Mutational analysis of a minibinder against a DUF3053 protein

The target is a DUF3053 domain-containing protein from Enterobacterales.

Target sequence: MLADIRSRWLLPVMMFFMALQLSACGDKDKEQRQAFIAFLQGLPQEGRQLPELSEPQKQSFGRYTQDYAVLTSFNQQLNQVLADSLTPMLDEVSRIHVPQDYINQRDSVRQTVSALNLVNQQVQNAKAQAENARRALKQTEDLQPVFDKIYGRIVVQPANAMITVGPASVAFAQMLVQIGDYLQAQGNQAIFNGANVQFRTQQQVDQYNNMLTELTGQQQKLFTQLKSQSLLTFAR

Starting binder sequence: SKEEILKEIRKEFKKGLKKVKNPDQRQDLRLMFNFELSFIAREHAQNPKNKEEVKQLRELEKEQNKQIDELAKKQ

Predicted complex (target, then binder):
């Protein structure tokens, strides 16, 4: 809502000026566009958080709320993909505290792999929809470079990151499953002692430790990618 | 040093907890810190001499999850 709405009610001169403006729609459009540009420039320089627009902001931006919706629609789809795939896998990982948990959680972790395998296709589909919507936008030369910079950060960069993050997530989840399968296969030769597992042979110990070392490396790689790419909605 | 790492994690968690305004952000905070702490605990657990440190990391994880749950009740 423009600050002048109350003075418009009290000042007949303001009503008269509006009636005299031959390009009132063009002047209104420019005012709304400039408000939208200032809004975009005020967004955080990092991260993927996009604020919901207040009703005054929707009025202030006019038709440019549609331009903003290209960004928010993709971001919402990306967050939903991550919530349906990455979030369940990470939640299962949070339940693995002692060696027995690799066994107990392995079927649940295995179930997350199917959704993780679909992540890249789902994100690229969402990107294609955003590109179609973006091409339909009618933006002037003052708005387009500002919008394109935000579009690059919100749409293009995360979509490209998922090309790497998706397979890394699958590999990590599969390693968890493999460790659980390995422990189960040892049967009575593995003795679970709370925080520890003991094996009958040194070869069994060495194999388990090798798998844990590989898991640790995969987890570090995935964590670094998730953090550096702002793929969770929470700011760092 | 291990003590400096834990101090930094607690500091970053407190900063993140103050920023949480909705359920999605609450879940993101939970997942990222649980993922980080589980990584460190599993790394330390490979050496039996680190038994007390692993216990401390698990207790920190529980403490942080409890604070997130308490925040959820207020929101």
């Amino acid at each position: 809502m423009l600050a002048d709405i109350r003075s418009r009610w009290l000042l007949p001169v303001m009503m008269f000026f509006m009636a005299l403006q031959l390009s009132a729609c063009g002047d209104k459009d420019k005012e709304q566009r400039q408000a939208f540009i200032a809004f975009l420039q005020g967004l955080p320089q990092e991260g993927r958080q996009l604020p919901e627009l207040s009703e005054p902001q929707k009025q202030s931006f006019g038709r440019y709320t549609q331009d903003y919706a290209v960004l928010t629609s993709f971001n919402q789809q990306l967050n939903q993909v991550l919530a349906d795939s990455l979030t369940p896998m990470l939640d299962e990982v949070s339940r693995i505290h002692v060696p027995q948990d690799y066994i107990n959680q392995r079927d649940s972790v295995r179930q997350t792999v199917s959704a993780l395998n679909l992540v890249n296709q789902q994100v690229q589909n969402a990107k294609a929809q955003a590109e179609n919507a973006r091409r339909a936008l009618k933006q002037t030369e003052d708005l387009q470079p500002v919008f394109d910079k935000i579009y690059g950060r919100i749409v293009v960069q995360p979509a490209n990151a998922m090309i790497t993050v998706g397979p890394a997530s699958v590999a990590f989840a599969q390693m968890l499953v493999q460790i659980g399968d390995y422990l189960q296969a040892q049967g009575n030769q593995a003795i679970f002692n709370g925080a520890n597992v003991q094996f009958r042979t040194q070869q069994q110990v060495d194999q388990y430790n090798n798998m844990l070392t590989e898991l640790t490396g995969q987890q570090q790689k995935l964590f670094t990618q998730l953090k550096s790419q702002s793929l969770l909605t929470f700011a760092r | 040093s291990k003590e400096e790492i834990l101090k930094e994690i607690r500091k970053e968690f407190k900063k993140g907890l103050k920023k949480v305004k909705n359920p999605d952000q609450r879940q993101d905070l939970r997942l990222m810190f649980n993922f980080e702490l589980s990584f460190i605990a599993r790394e330390h657990a490979q050496n039996p001499k680190n038994k007390e440190e692993v216990k401390q990391l698990r207790e920190l994880e529980k403490e942080q999850n409890k604070q997130i749950d308490e925040l959820a009740k207020k929101q």

All structures and binding effects here are computed predictions, which only experiments could confirm.

The first mutant combines D28M and E36L in the binder's second helix, where Asp28 rests against target Leu232 and Glu36 against target Phe223. The pair is computed to be strongly unfavorable, and the starting design remains the incumbent. No reliable bound structure emerges, so contacts cannot explain the loss, and neither mutation can be singled out.

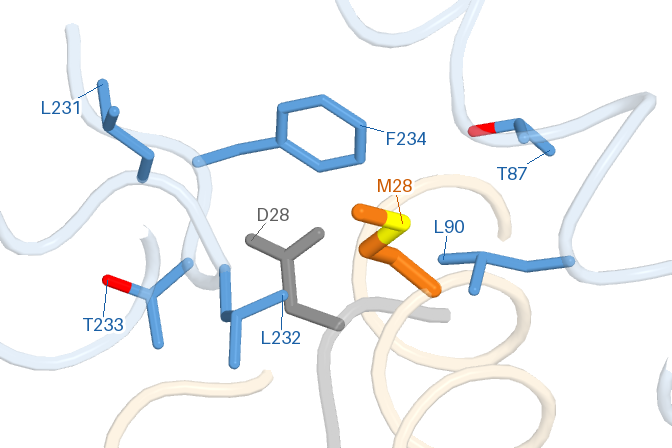
D28M, with the old side chain in gray, the new one in orange, and target residues including Leu232 and Phe234 in blue. Here and below, any dashes link polar atoms that lie close in one sampled model; the text follows the consensus of the predictions, so the two can differ.

F35Y and S38Q alter the same helix. Binder Phe35 contacts target Leu90, Val93, Phe172, Gln219 and Phe223, and its backbone hydrogen-bonds to Gln219; binder Ser38 only grazes Val93 and Gln219. This mutant is expected to hurt binding greatly. It cannot be placed with confidence, perhaps because the largely nonpolar pocket rejects tyrosine's hydroxyl, although S38Q may contribute.

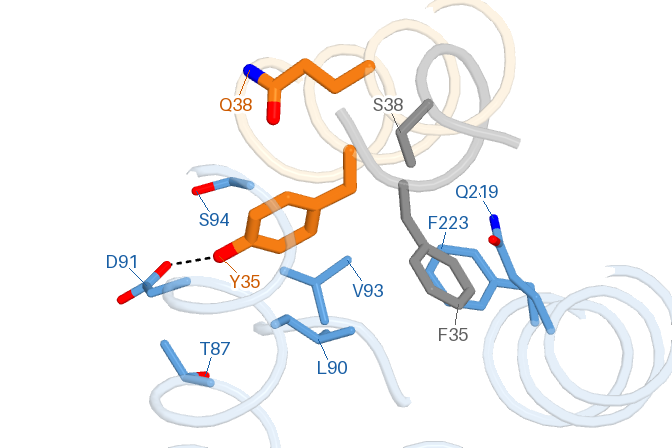
F35Y and S38Q near target Leu90, Val93, Gln219 and Phe223.

F39L changes a second-helix residue lying against target Thr216 and Gln219. The mutation is computed to be highly favorable, making this mutant the incumbent. Leucine keeps both contacts and adds target Gln220. Elsewhere, binder Arg42 reaches target Leu215, and binder Glu61 hydrogen-bonds to target His97. The smaller side chain may let the helices settle together more closely.

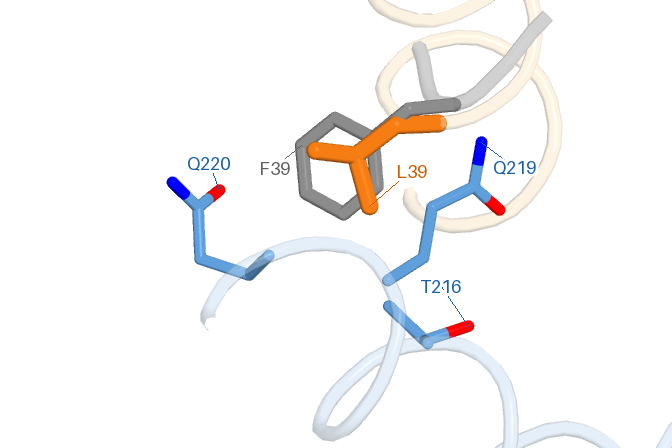
F39L beside target Thr216, Gln219 and Gln220.

With Leu39 retained, F35S and E36F replace the pocket phenylalanine, which now also touches target Leu222, and the glutamate beside target Phe223. Together they are expected to hurt severely. No dependable complex is predicted; plausibly, serine leaves a cavity that a ring at the adjacent position cannot fill.

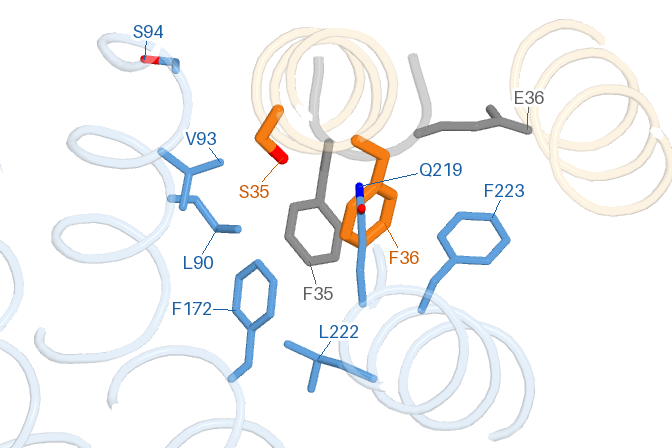
F35S and E36F with target Leu90, Phe172, Leu222 and Phe223.

At the same positions, F35Y adds a hydroxyl to the ring in the pocket, while E36D shortens the acid that meets target Phe223. This combination is computed to be very unfavorable. The binder's placement becomes uncertain, and either buried polarity or reduced reach could be responsible.

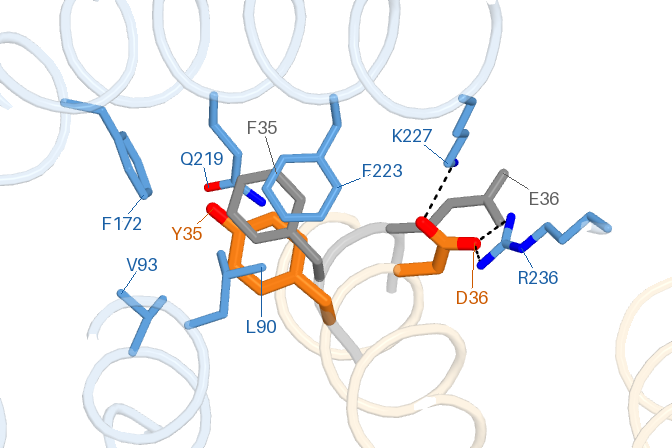
F35Y and E36D among target Leu90, Phe172, Phe223 and Lys227.

D24Q removes a charge early in the second helix, where Asp24 touches target Arg236. Its computed effect is about neutral, so the incumbent stands. Gln24 finds no lasting partner, and binder Gln25 loses a hydrogen bond to the Arg236 backbone, suggesting that these contacts contribute little.

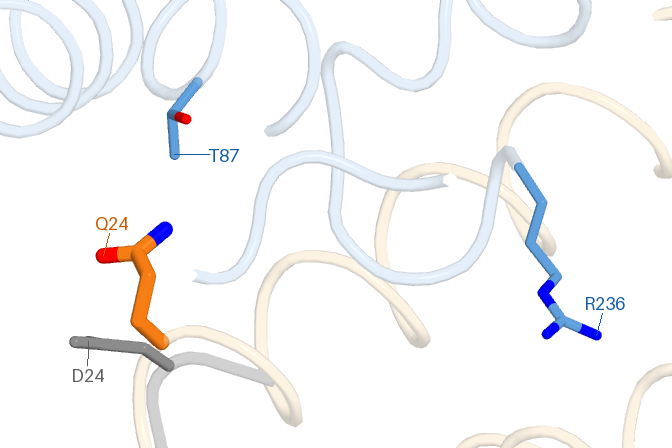
D24Q with target Thr87 and Arg236.

Another mutant pairs D24Q with R58Y in the third helix, where Arg58 lies against target His97 and hydrogen-bonds to its backbone. The pair is expected to help, and both mutations join F39L in the incumbent. Tyr58 gives up the hydrogen bond but still meets His97, while binder Arg42 gains a hydrogen bond to the backbone of target Ile96. Since D24Q alone is neutral, R58Y probably supplies the benefit, perhaps through ring-to-ring packing.

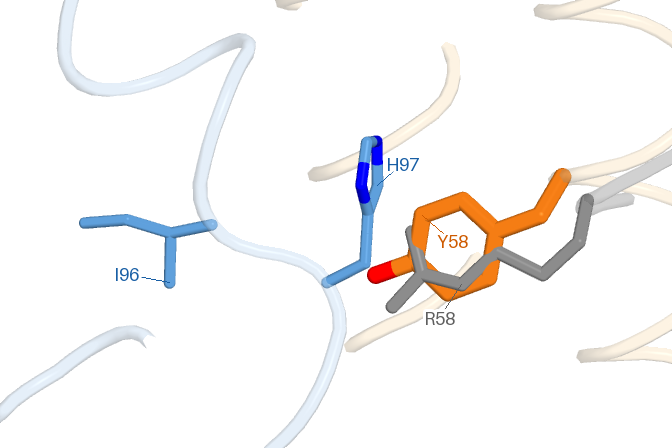
R58Y beside target Ile96 and His97.

On this background, D28S trims the binder aspartate that leans on target Leu232. It is computed to be strongly unfavorable, leaving no trustworthy bound arrangement. Aspartate's shape or charge may matter, as the earlier mutant containing D28M also suggests, but contact with a leucine hardly explains so large an effect.

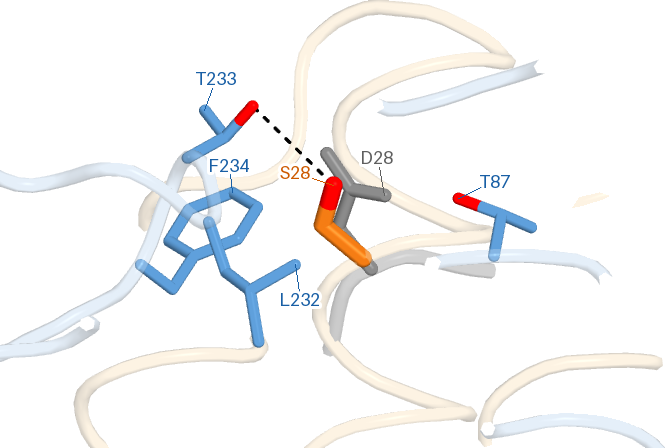
D28S near target Leu232, Thr233 and Phe234.

F35W enlarges the binder ring enclosed by target Leu90, Val93, Phe172 and their neighbors. The change is expected to hurt considerably. Tryptophan stays in the pocket and reaches target Met89, but loses Val93 and the backbone hydrogen bond to target Gln219. Binder Asp28 and Met32 both leave target Leu232, and Met32 also leaves target Leu226, as though the bulkier ring levers the helix away.

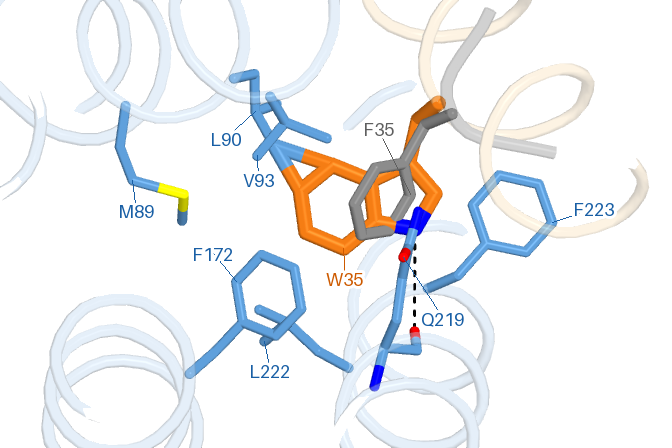
F35W among target Met89, Leu90, Val93, Phe172 and Phe223.

Farther along the second helix, E43M and Q46L replace a glutamate resting on target Thr216 and a glutamine that brushes target Thr213 and Thr216. The mutant is computed to be unfavorable. Leu46 engages target Leu212 and Thr213, but Met43 makes only glancing contact. Binder Arg42 gains Leu212 while losing hydrogen bonds to target Ile96 and Tyr102, and binder Leu71 replaces Gln25 against target Phe234. The added nonpolar contact apparently cannot repay these losses.

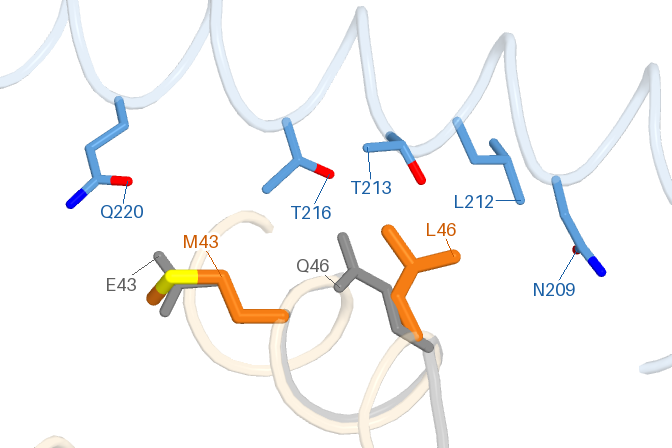
E43M and Q46L with target Leu212, Thr213, Thr216 and Gln220.

Q25T and Q46N shorten two binder glutamines, the first lying against target Phe234 and the second skimming target Thr213 and Thr216. These mutations are expected to hurt substantially. Neither new residue holds a steady contact, and binder Arg42 loses its bond to the target Ile96 backbone. Both side chains may lack the necessary reach, though their effects cannot be separated.

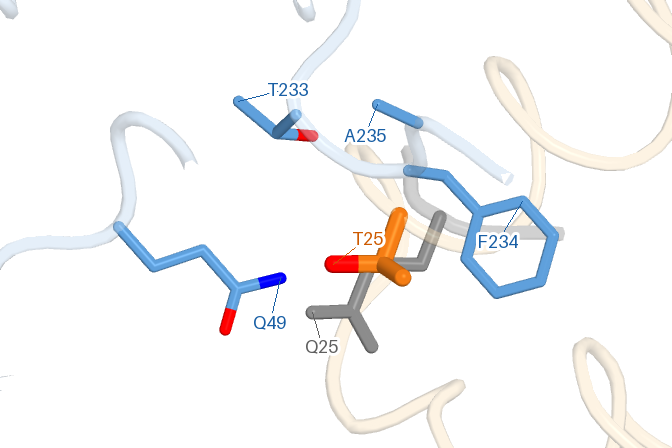
Q25T near target Thr233, Phe234 and Ala235.

F35Y now appears alone, modifying the ring that meets target Leu90, Phe172 and Phe223. It is computed to be highly unfavorable, with no convincing docked structure. The hydroxyl is therefore sufficient for a large predicted loss, probably because it crowds the pocket or is buried without a partner.

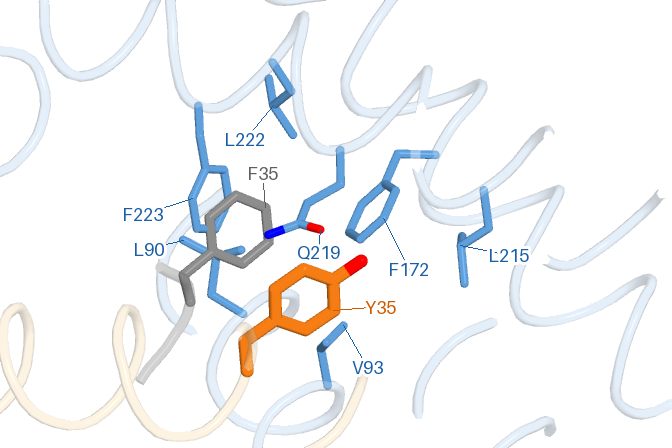
F35Y among target Leu90, Val93, Phe172 and Phe223.

M32D and F35V change both the pocket residue and, one turn earlier, the binder methionine that contacts target Phe223, Leu226 and Leu232. The combination is expected to hurt greatly. Val35 reaches only target Leu90 and Phe223, while Asp32 hydrogen-bonds to target Thr233 and the Phe234 backbone. Binder Glu36 trades Phe223 for a salt bridge with target Lys227, and binder Asp28 and Ser38 lose their partners. New polar bonds seem a poor substitute for hydrophobic burial here.

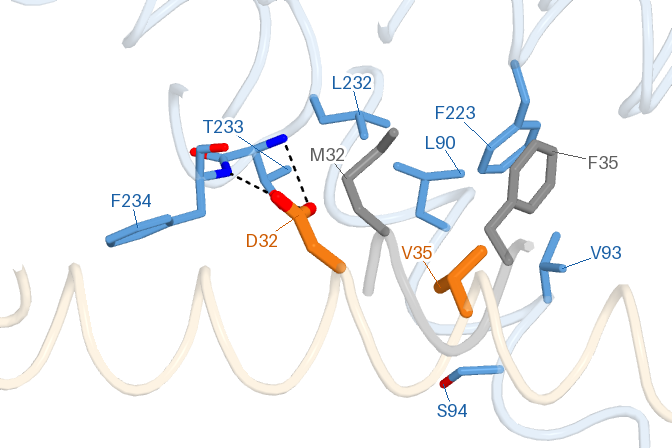
M32D and F35V with target Leu90, Phe223, Thr233 and Phe234.

F35H puts a smaller, polar ring where phenylalanine meets target Leu90, Val93 and Phe172. This mutation is computed to be very unfavorable. No binding geometry is predicted with confidence, which suggests that aromaticity alone does not satisfy the pocket.

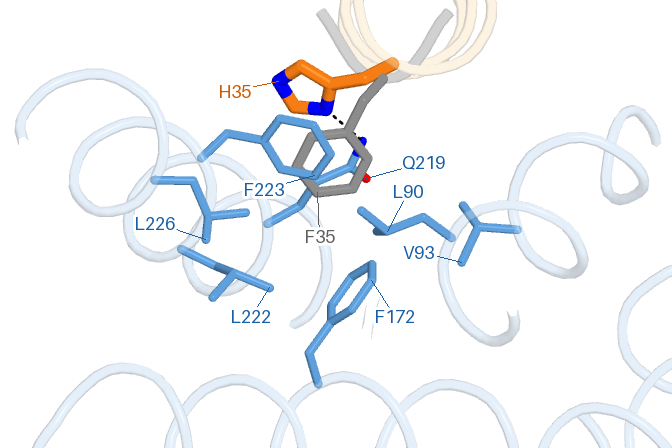
F35H among target Leu90, Val93, Phe172 and Leu222.

S38M replaces a second-helix serine that, in the incumbent, hydrogen-bonds to target Gln219. It is expected to make little difference and is not retained. Methionine instead lies against target Val93, Ser94 and Ile96, and this packing may roughly offset the lost bond.

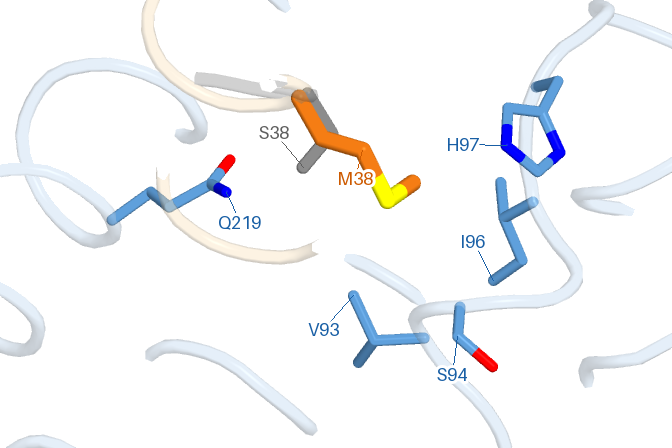
S38M beside target Val93, Ser94, Ile96 and Gln219.

The best design carries D24Q, F39L and R58Y, and is computed to be far more favorable than the start.

Its sequence is: SKEEILKEIRKEFKKGLKKVKNPQQRQDLRLMFNFELSLIAREHAQNPKNKEEVKQLYELEKEQNKQIDELAKKQ

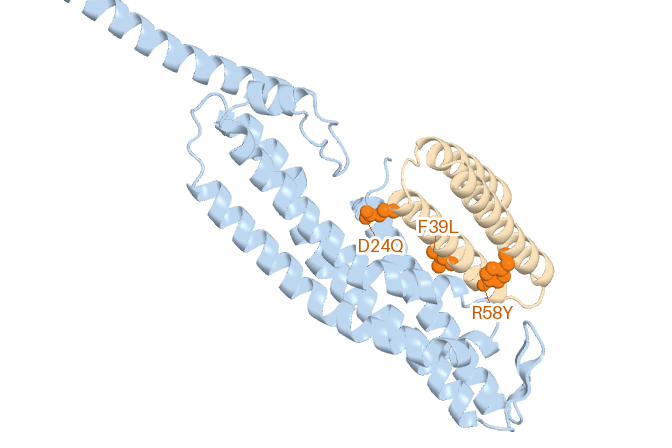
The whole final complex, with the target in pale blue, the binder in pale orange, and the D24Q, F39L and R58Y side chains as orange spheres.

Against this target, the predictions favor a binder whose second helix seats Phe35 among target Leu90, Val93, Phe172, Leu222 and Phe223, flanked by the binder's nonpolar Leu31 and Met32. They prefer leucine to phenylalanine at binder position 39 and, apparently, tyrosine to arginine at position 58, where Tyr58 and Glu61 meet target His97. They also favor keeping binder Asp28 beside target Leu232. The hydrogen bonds from binder Arg42 to target Ile96, Tyr102 and Gln219 seem worth preserving, as do binder Gln25, Met32, Glu36 and Glu43, although that evidence comes from paired mutations.

Binder positions 24 and 38 tolerate glutamine and methionine, respectively. The changes to avoid, by these predictions, are a larger or more polar ring at position 35, serine at position 28 and, probably, any new contact bought by leaving the hydrophobic pocket underfilled or disturbing the bonds of Arg42.